# Side-chain substitutions in a nanobody against RimM

Our target was the ribosome maturation factor RimM, from Pseudomonadota.

Target sequence: MAARADRKVLLGVVAAAHGVRGELRIRSLCAEPADIGSYGPLSDEKGMRTFTVRPTGTSTKGDVIARIDGIADRTAAESLRGLRLYAARSRLPPPEPGEWYEDDLIGLAAHGSDGRAWGTVLAVHDFGAGTVLELSGGGHGRSFMVPFTAQAVPAVDVEGGTITVDPPAGLLEDRTGSSRRGDGQEGED

Starting nanobody, numbered sequentially along the chain: EVQLVESGGRLVRTGGSLRLSCAASGSTSSLRIMGWFRQAPGKEREVVALIIASDVTAWHADFVKGRFTISRDNAKNTVYLQMNSLKPEDTAVYYCAAYDEDTKRGYWGQGTQVTVSS

Computed backbone of the complex, before any changes:
Amino acid sequence: MAARADRKVLLGVVAAAHGVRGELRIRSLCAEPADIGSYGPLSDEKGMRTFTVRPTGTSTKGDVIARIDGIADRTAAESLRGLRLYAARSRLPPPEPGEWYEDDLIGLAAHGSDGRAWGTVLAVHDFGAGTVLELSGGGHGRSFMVPFTAQAVPAVDVEGGTITVDPPAGLLEDRTGSSRRGDGQEGED
Amino acid sequence: EVQLVESGGRLVRTGGSLRLSCAASGSTSSLRIMGWFRQAPGKEREVVALIIASDVTAWHADFVKGRFTISRDNAKNTVYLQMNSLKPEDTAVYYCAAYDEDTKRGYWGQGTQVTVSS
């Protein structure tokens, strides 16, 4: 009953009120932006409030213009600025081949082709013209990034909970003792 | 709102060097990742180098093979790309980019042209 299908997936962020009658501009993360209204009621992150989003258009910047039931004027719409809108994962279609929901990638265990552990996926950064994964590093002591390309990430196994990465050369820490040596204190030993 | 301004692109000869700069201004506190992308005529935009805000972790694309180095001055909110041993195939418009984790929105500069003549 309480399966993983009940997890929340971020579909949009309210950017601003639009006009004086309660419409909103929403940054949609859906492949088709207006589809944010197609997956039933959305919620805040904790599921405490629900929102029925009804797209009415698009802005010149590509944001979705929408109404939310119960939001009738600009003041009410402005109160929702920054609101993150989620849907249950079970209401979302399977992704197209070569595409993944951000929530499906976060937490995957990362390994090199040689089996070396590189930690887990911490975040997905979609610049629009390219996507980058942030990994925890698997004991390196700090996170690092790989571009989300077939060359750098040859395999993704969401059901198995793993992702295969090919980190770039020079990913290891630099010769960091340089800052100590750069201070010129060679006699401190 | 974040604004990114690149500078430093120009014409150089094969084997030459350039340093690109990108100054970030506005609401920069949620910008964890910045970087450089490039777009050659007729090609898709591609990632060149990325850096986390702390400048401790940097990533560089294989095709720059240690020739380019990204760095960041957190006090100035400025990211640099040192480009050495330039080749004609490095000719492109270079874009600064930043990602705002709070709004899930990427920001781009206007681009700076780098031309490497044979």

All structures and outcomes here were predicted by computer, and none was checked by experiment.

## Trial 1

Applied to the starting nanobody, D to L at position 102 and K to T at position 104, both in CDR3, were predicted to favor binding. Position 102 lost its backbone hydrogen bond to target R84. Position 104 lost a salt bridge with target E102 but no longer held a positive charge near R84. The pose shifted, bringing binder V47 against target L171, which may have helped compensate. This became the parent sequence.

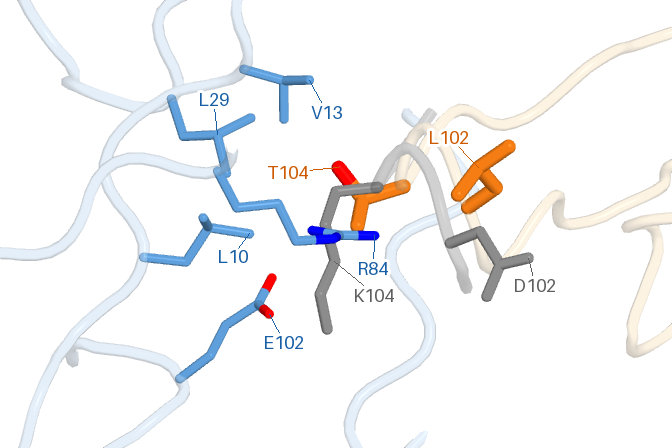
D to L at position 102 and K to T at position 104, with old side chains gray, new ones orange, and target residues including L29, R84 and E102 blue. In every panel, a dashed line is a polar contact in that particular model; a bond that most other predictions lack is treated as absent in the text.

## Trial 2

Carrying T to I at position 57 in CDR2 and T to K at position 104, the modelled complex appeared more stable than with the parent sequence. I57 had no lasting partner, but the returning lysine lay against target L10, V13, L29 and R84 and paired with E102. As the pose moved, binder A58 formed a backbone-to-backbone hydrogen bond with target M145. Both substitutions were carried forward.

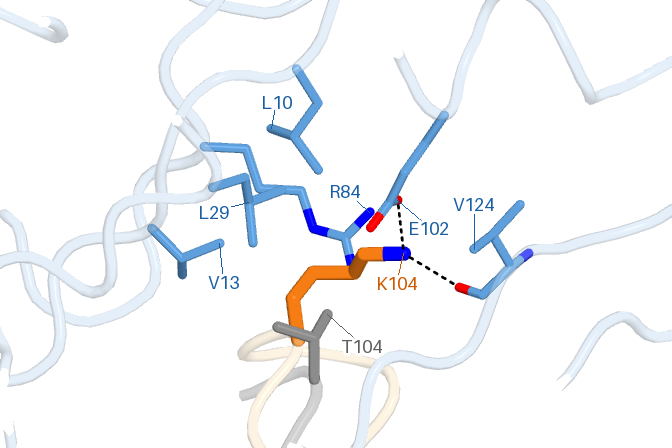
T to K at position 104, with target L10, V13, L29, R84 and E102.

## Trial 3

Introduced into CDR3, Y to F at position 99 and R to Q at position 105 compromised the predicted affinity. Phenylalanine kept the tyrosine's contacts with target H125, D126 and F127. Neutral glutamine rested on target R27 but could not keep the salt bridge to D63, so our suspicion fell on that loss.

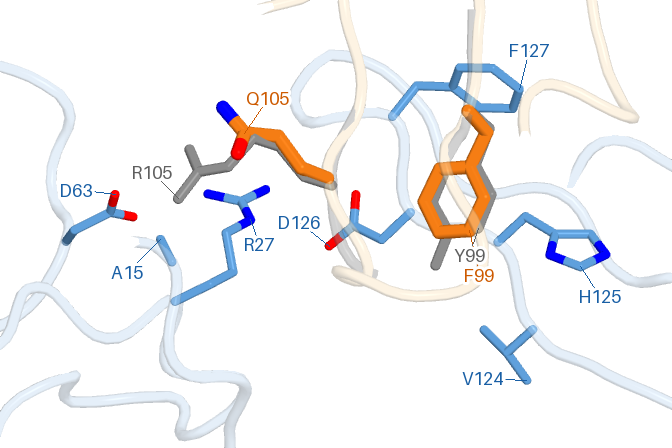
Y to F at position 99 and R to Q at position 105, with target R27, D63 and F127.

## Trial 4

I to L at position 33 in CDR1, with I to Y at position 57: a far worse predicted binder. L33 added target F127, and Y57 reached target F144 and L171. However, the nanobody shifted and its A58 came away from target M145, perhaps costing more than the new packing returned.

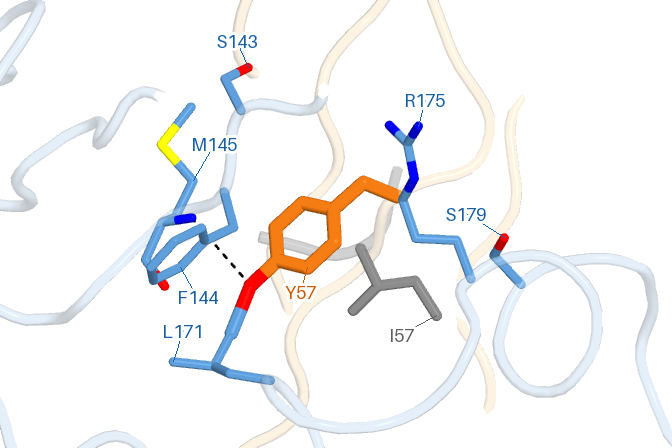
I to Y at position 57, with target F144 and L171 and the old binder laid onto the new pose.

## Trial 5

In CDR2, L to F at position 50 and V to Y at position 56 appeared to impair modelled binding severely. Leucine had touched target V132 and M145, whereas the rigid ring reached only V132, possibly a poorer fit. Position 56 exchanged a glancing contact with target R142 for packing against G187.

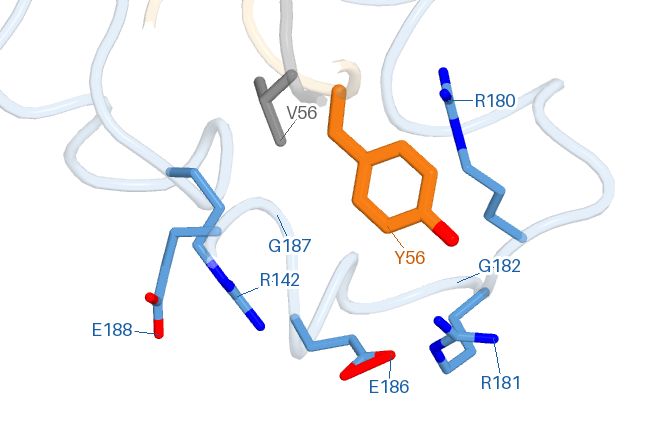
V to Y at position 56, with target R142 and G187.

## Trial 6

With A to T at position 58 in CDR2 and K to R at position 104 in place, predicted engagement of the target was far worse than for the parent sequence. Threonine, which branches close to the backbone, lost the hydrogen bond to target M145. Arginine kept the salt bridge with target E102 but lost V13, R27 and V124, and its charge sat near R84. Either substitution could have been responsible.

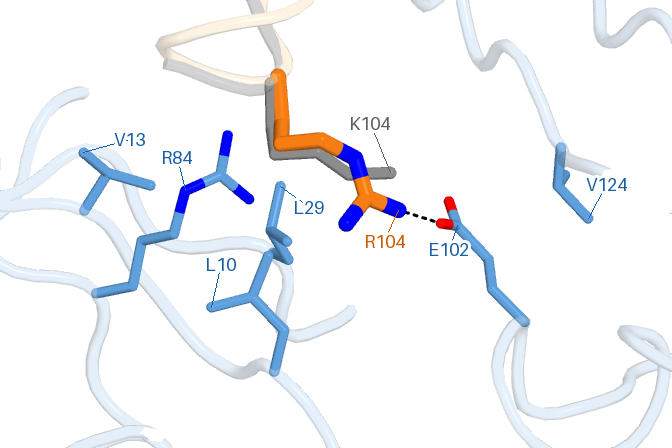
K to R at position 104, with target V13, R84, E102 and V124.

## Trial 7

Applied to the parent sequence, A to W at position 98 and Y to H at position 99, both in CDR3, strongly disfavored predicted binding. For all its bulk, tryptophan only grazed target F127, as alanine had. Histidine hydrogen-bonded to target H125 but left D126. Binder A58 also lost target M145, suggesting a disturbance that spread beyond CDR3.

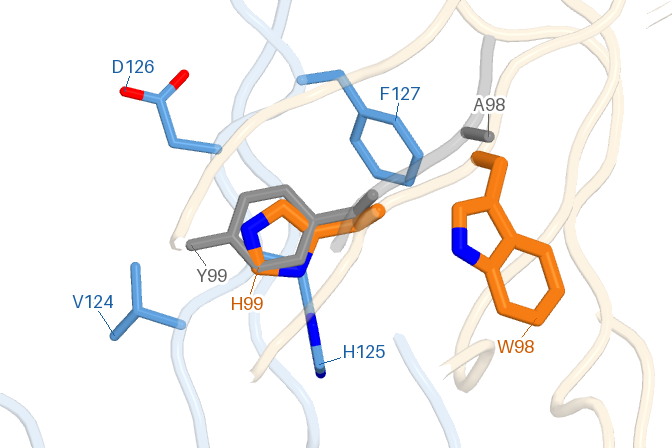
A to W at position 98 and Y to H at position 99, with target H125, D126 and F127.

## Trial 8

Carrying I to L at position 52 and I to Q at position 57, both in CDR2, the computed complex looked less stable than with the parent sequence. Locally, both gained: L52 settled against target M145, and the glutamine hydrogen-bonded to target S143. But the pose moved, and the backbone link at binder A58 was again missing, a plausible cost.

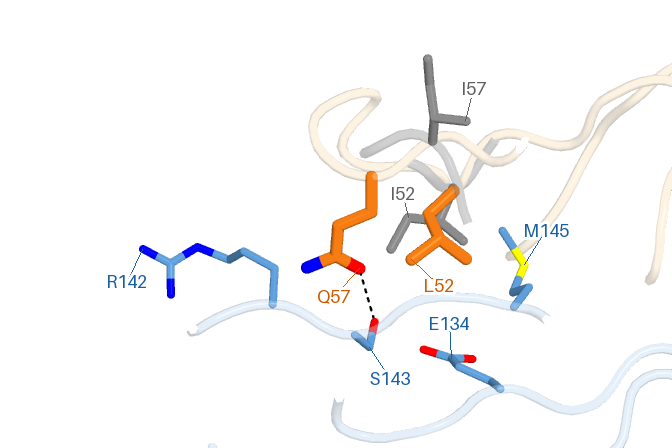
I to L at position 52 and I to Q at position 57, with target S143 and M145 and the old binder laid onto the new pose.

## Trial 9

Introduced into CDR3, A to L at position 98 and T to L at position 103 improved the predicted affinity. L98 still only brushed target F127. Where T103 had skimmed target V13 and R27, leucine now rested on A15, a nonpolar pairing that may explain the gain. Binder H60 also met target L171. Both leucines entered the parent sequence.

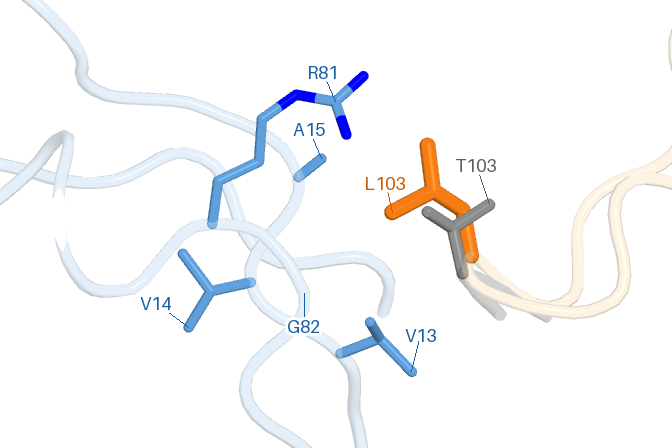
T to L at position 103, with target V13, V14 and A15.

## Trial 10

L to G at position 103, with K to R at position 104: a much poorer binder in the prediction. These substitutions removed the leucine lying on target A15 and the lysine paired with target E102. The variant could not be placed reliably, so we had no new contacts to interpret.

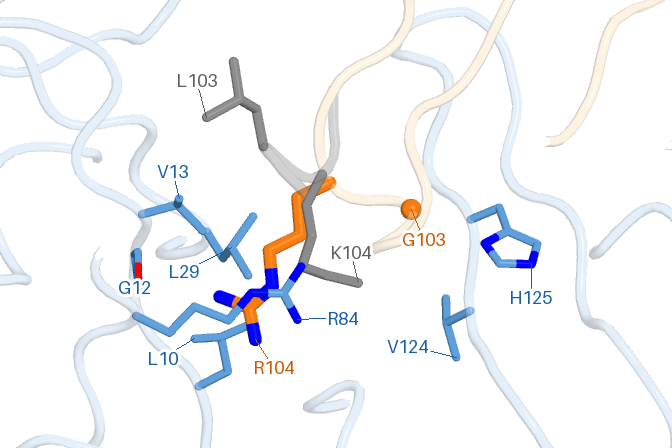
L to G at position 103 and K to R at position 104, laid onto the earlier pose beside target L10, V13 and L29.

## Trial 11

A to T at position 58, with E to I at position 101 in CDR3, appeared to weaken predicted binding greatly. Binder E101 had made a backbone hydrogen bond to target R84 while sitting near the like-charged E134. Any relief of that repulsion went unseen, because no trustworthy pose emerged. Threonine at 58 had now featured in two large losses, though never alone.

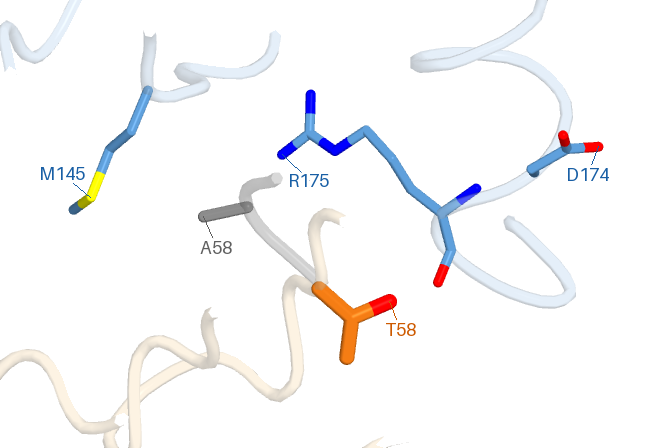
A to T at position 58, laid onto the earlier pose beside target M145.

## Trial 12

With I to Q at position 57 and A to I at position 97 in CDR3, the target was expected to be engaged far less well than by the parent sequence. The larger I97 simply kept target F127. Position 57 traded a backbone hydrogen bond with target R175 for contacts with R142 and S143. As in trial 8, glutamine there accompanied a shifted pose that parted binder A58 from target M145.

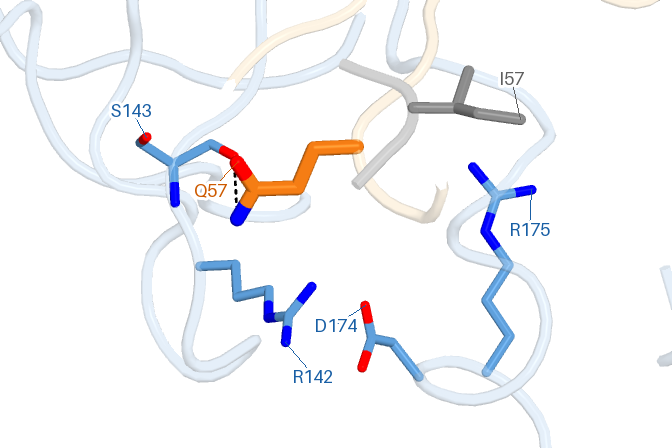
I to Q at position 57, with target R142, S143 and R175.

## Trial 13

Applied to the parent sequence, Y to V at position 99 and K to H at position 104 were predicted to be roughly binding-neutral. Valine held only target F127. Histidine kept target L10, L29 and R27 and hydrogen-bonded to E102, apparently doing much of the lysine's job. New packing by binder I33 and F37 may have offset the losses. The parent sequence stayed as it was.

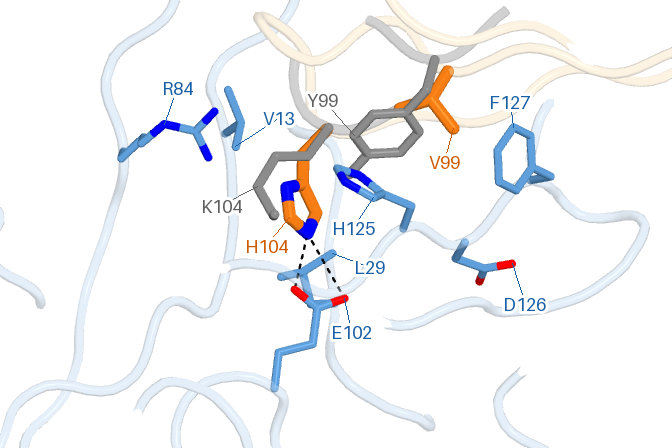
Y to V at position 99 and K to H at position 104, with target L29, E102 and F127.

## Trial 14

Carrying L to A at position 103 and K to G at position 104, the modelled complex appeared less stable than with the parent sequence. Neither small residue kept a persistent contact, presumably lacking the reach for target A15, L29 or E102. The neighboring binder L102 also lost a backbone hydrogen bond to target R84.

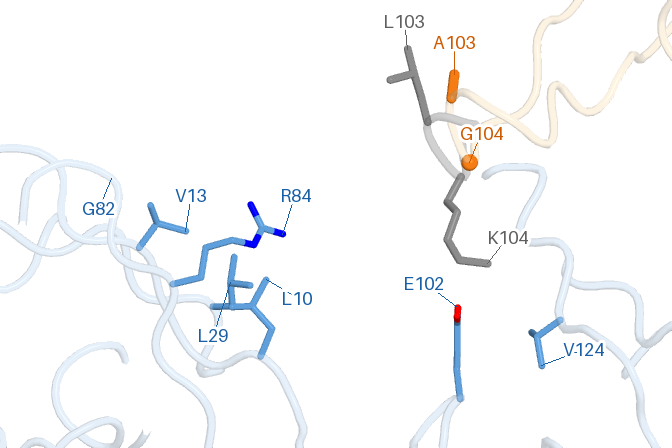
L to A at position 103 and K to G at position 104, with target L29, R84 and E102.

## Trial 15

Introduced into the binder, Y to G at position 99 and L to R at position 103 badly compromised the predicted affinity. Glycine removed the ring that had covered target H125, D126 and F127, and arginine put a charge where leucine had met target A15. Without a dependable pose, we could not tell which mattered.

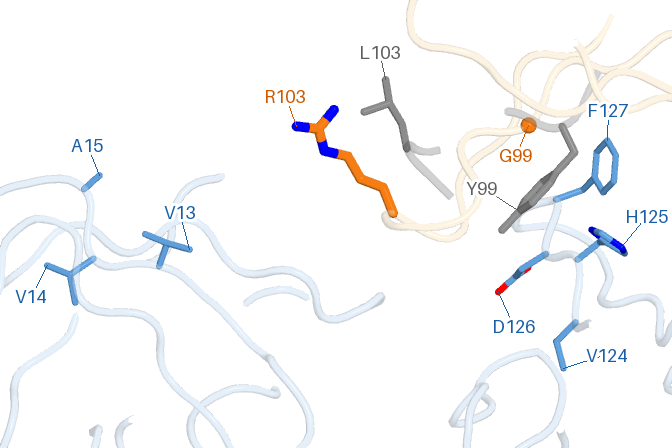
Y to G at position 99 and L to R at position 103, laid onto the earlier pose beside target A15, H125 and F127.

## What the predictions favored

The top-ranked variant was that of trial 9, predicted to bind far better than the start. It differed from the start in having I57, L98, L102 and L103.

Final sequence: EVQLVESGGRLVRTGGSLRLSCAASGSTSSLRIMGWFRQAPGKEREVVALIIASDVIAWHADFVKGRFTISRDNAKNTVYLQMNSLKPEDTAVYYCALYDELLKRGYWGQGTQVTVSS

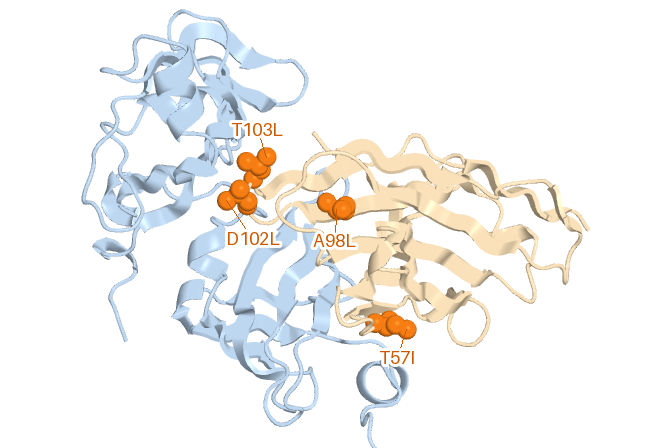
The whole final complex, with the target pale blue, the binder pale orange, and side chains that differ from the start as orange spheres.

So what did this target want? First, the predictions favored nonpolar and aromatic cover: binder F37, A97, Y99 and W108 around target F127, and binder I33, L50 and W59 around target M145. They also favored alanine at 58, joined backbone to backbone with target M145. Every variant seen to lose that link ranked lower.

Second, they favored reach and matched charge in CDR3. That meant leucine at 103 on target A15, lysine at 104 crossing a hydrophobic patch to target E102, and arginine at 105 paired with target D63. In CDR1, binder R32 added a salt bridge to target E134. There was some latitude, since histidine at 104 with valine at 99 was tolerated, and threonine at 104 appeared in one improvement.

Substitutions always came in pairs, so the warnings remained inferences. The predictions argued against threonine at 58, glutamine or tyrosine at 57, extra aromatic bulk in CDR2, arginine at 103 or 104, and trimming positions 99, 103 or 104 down to glycine.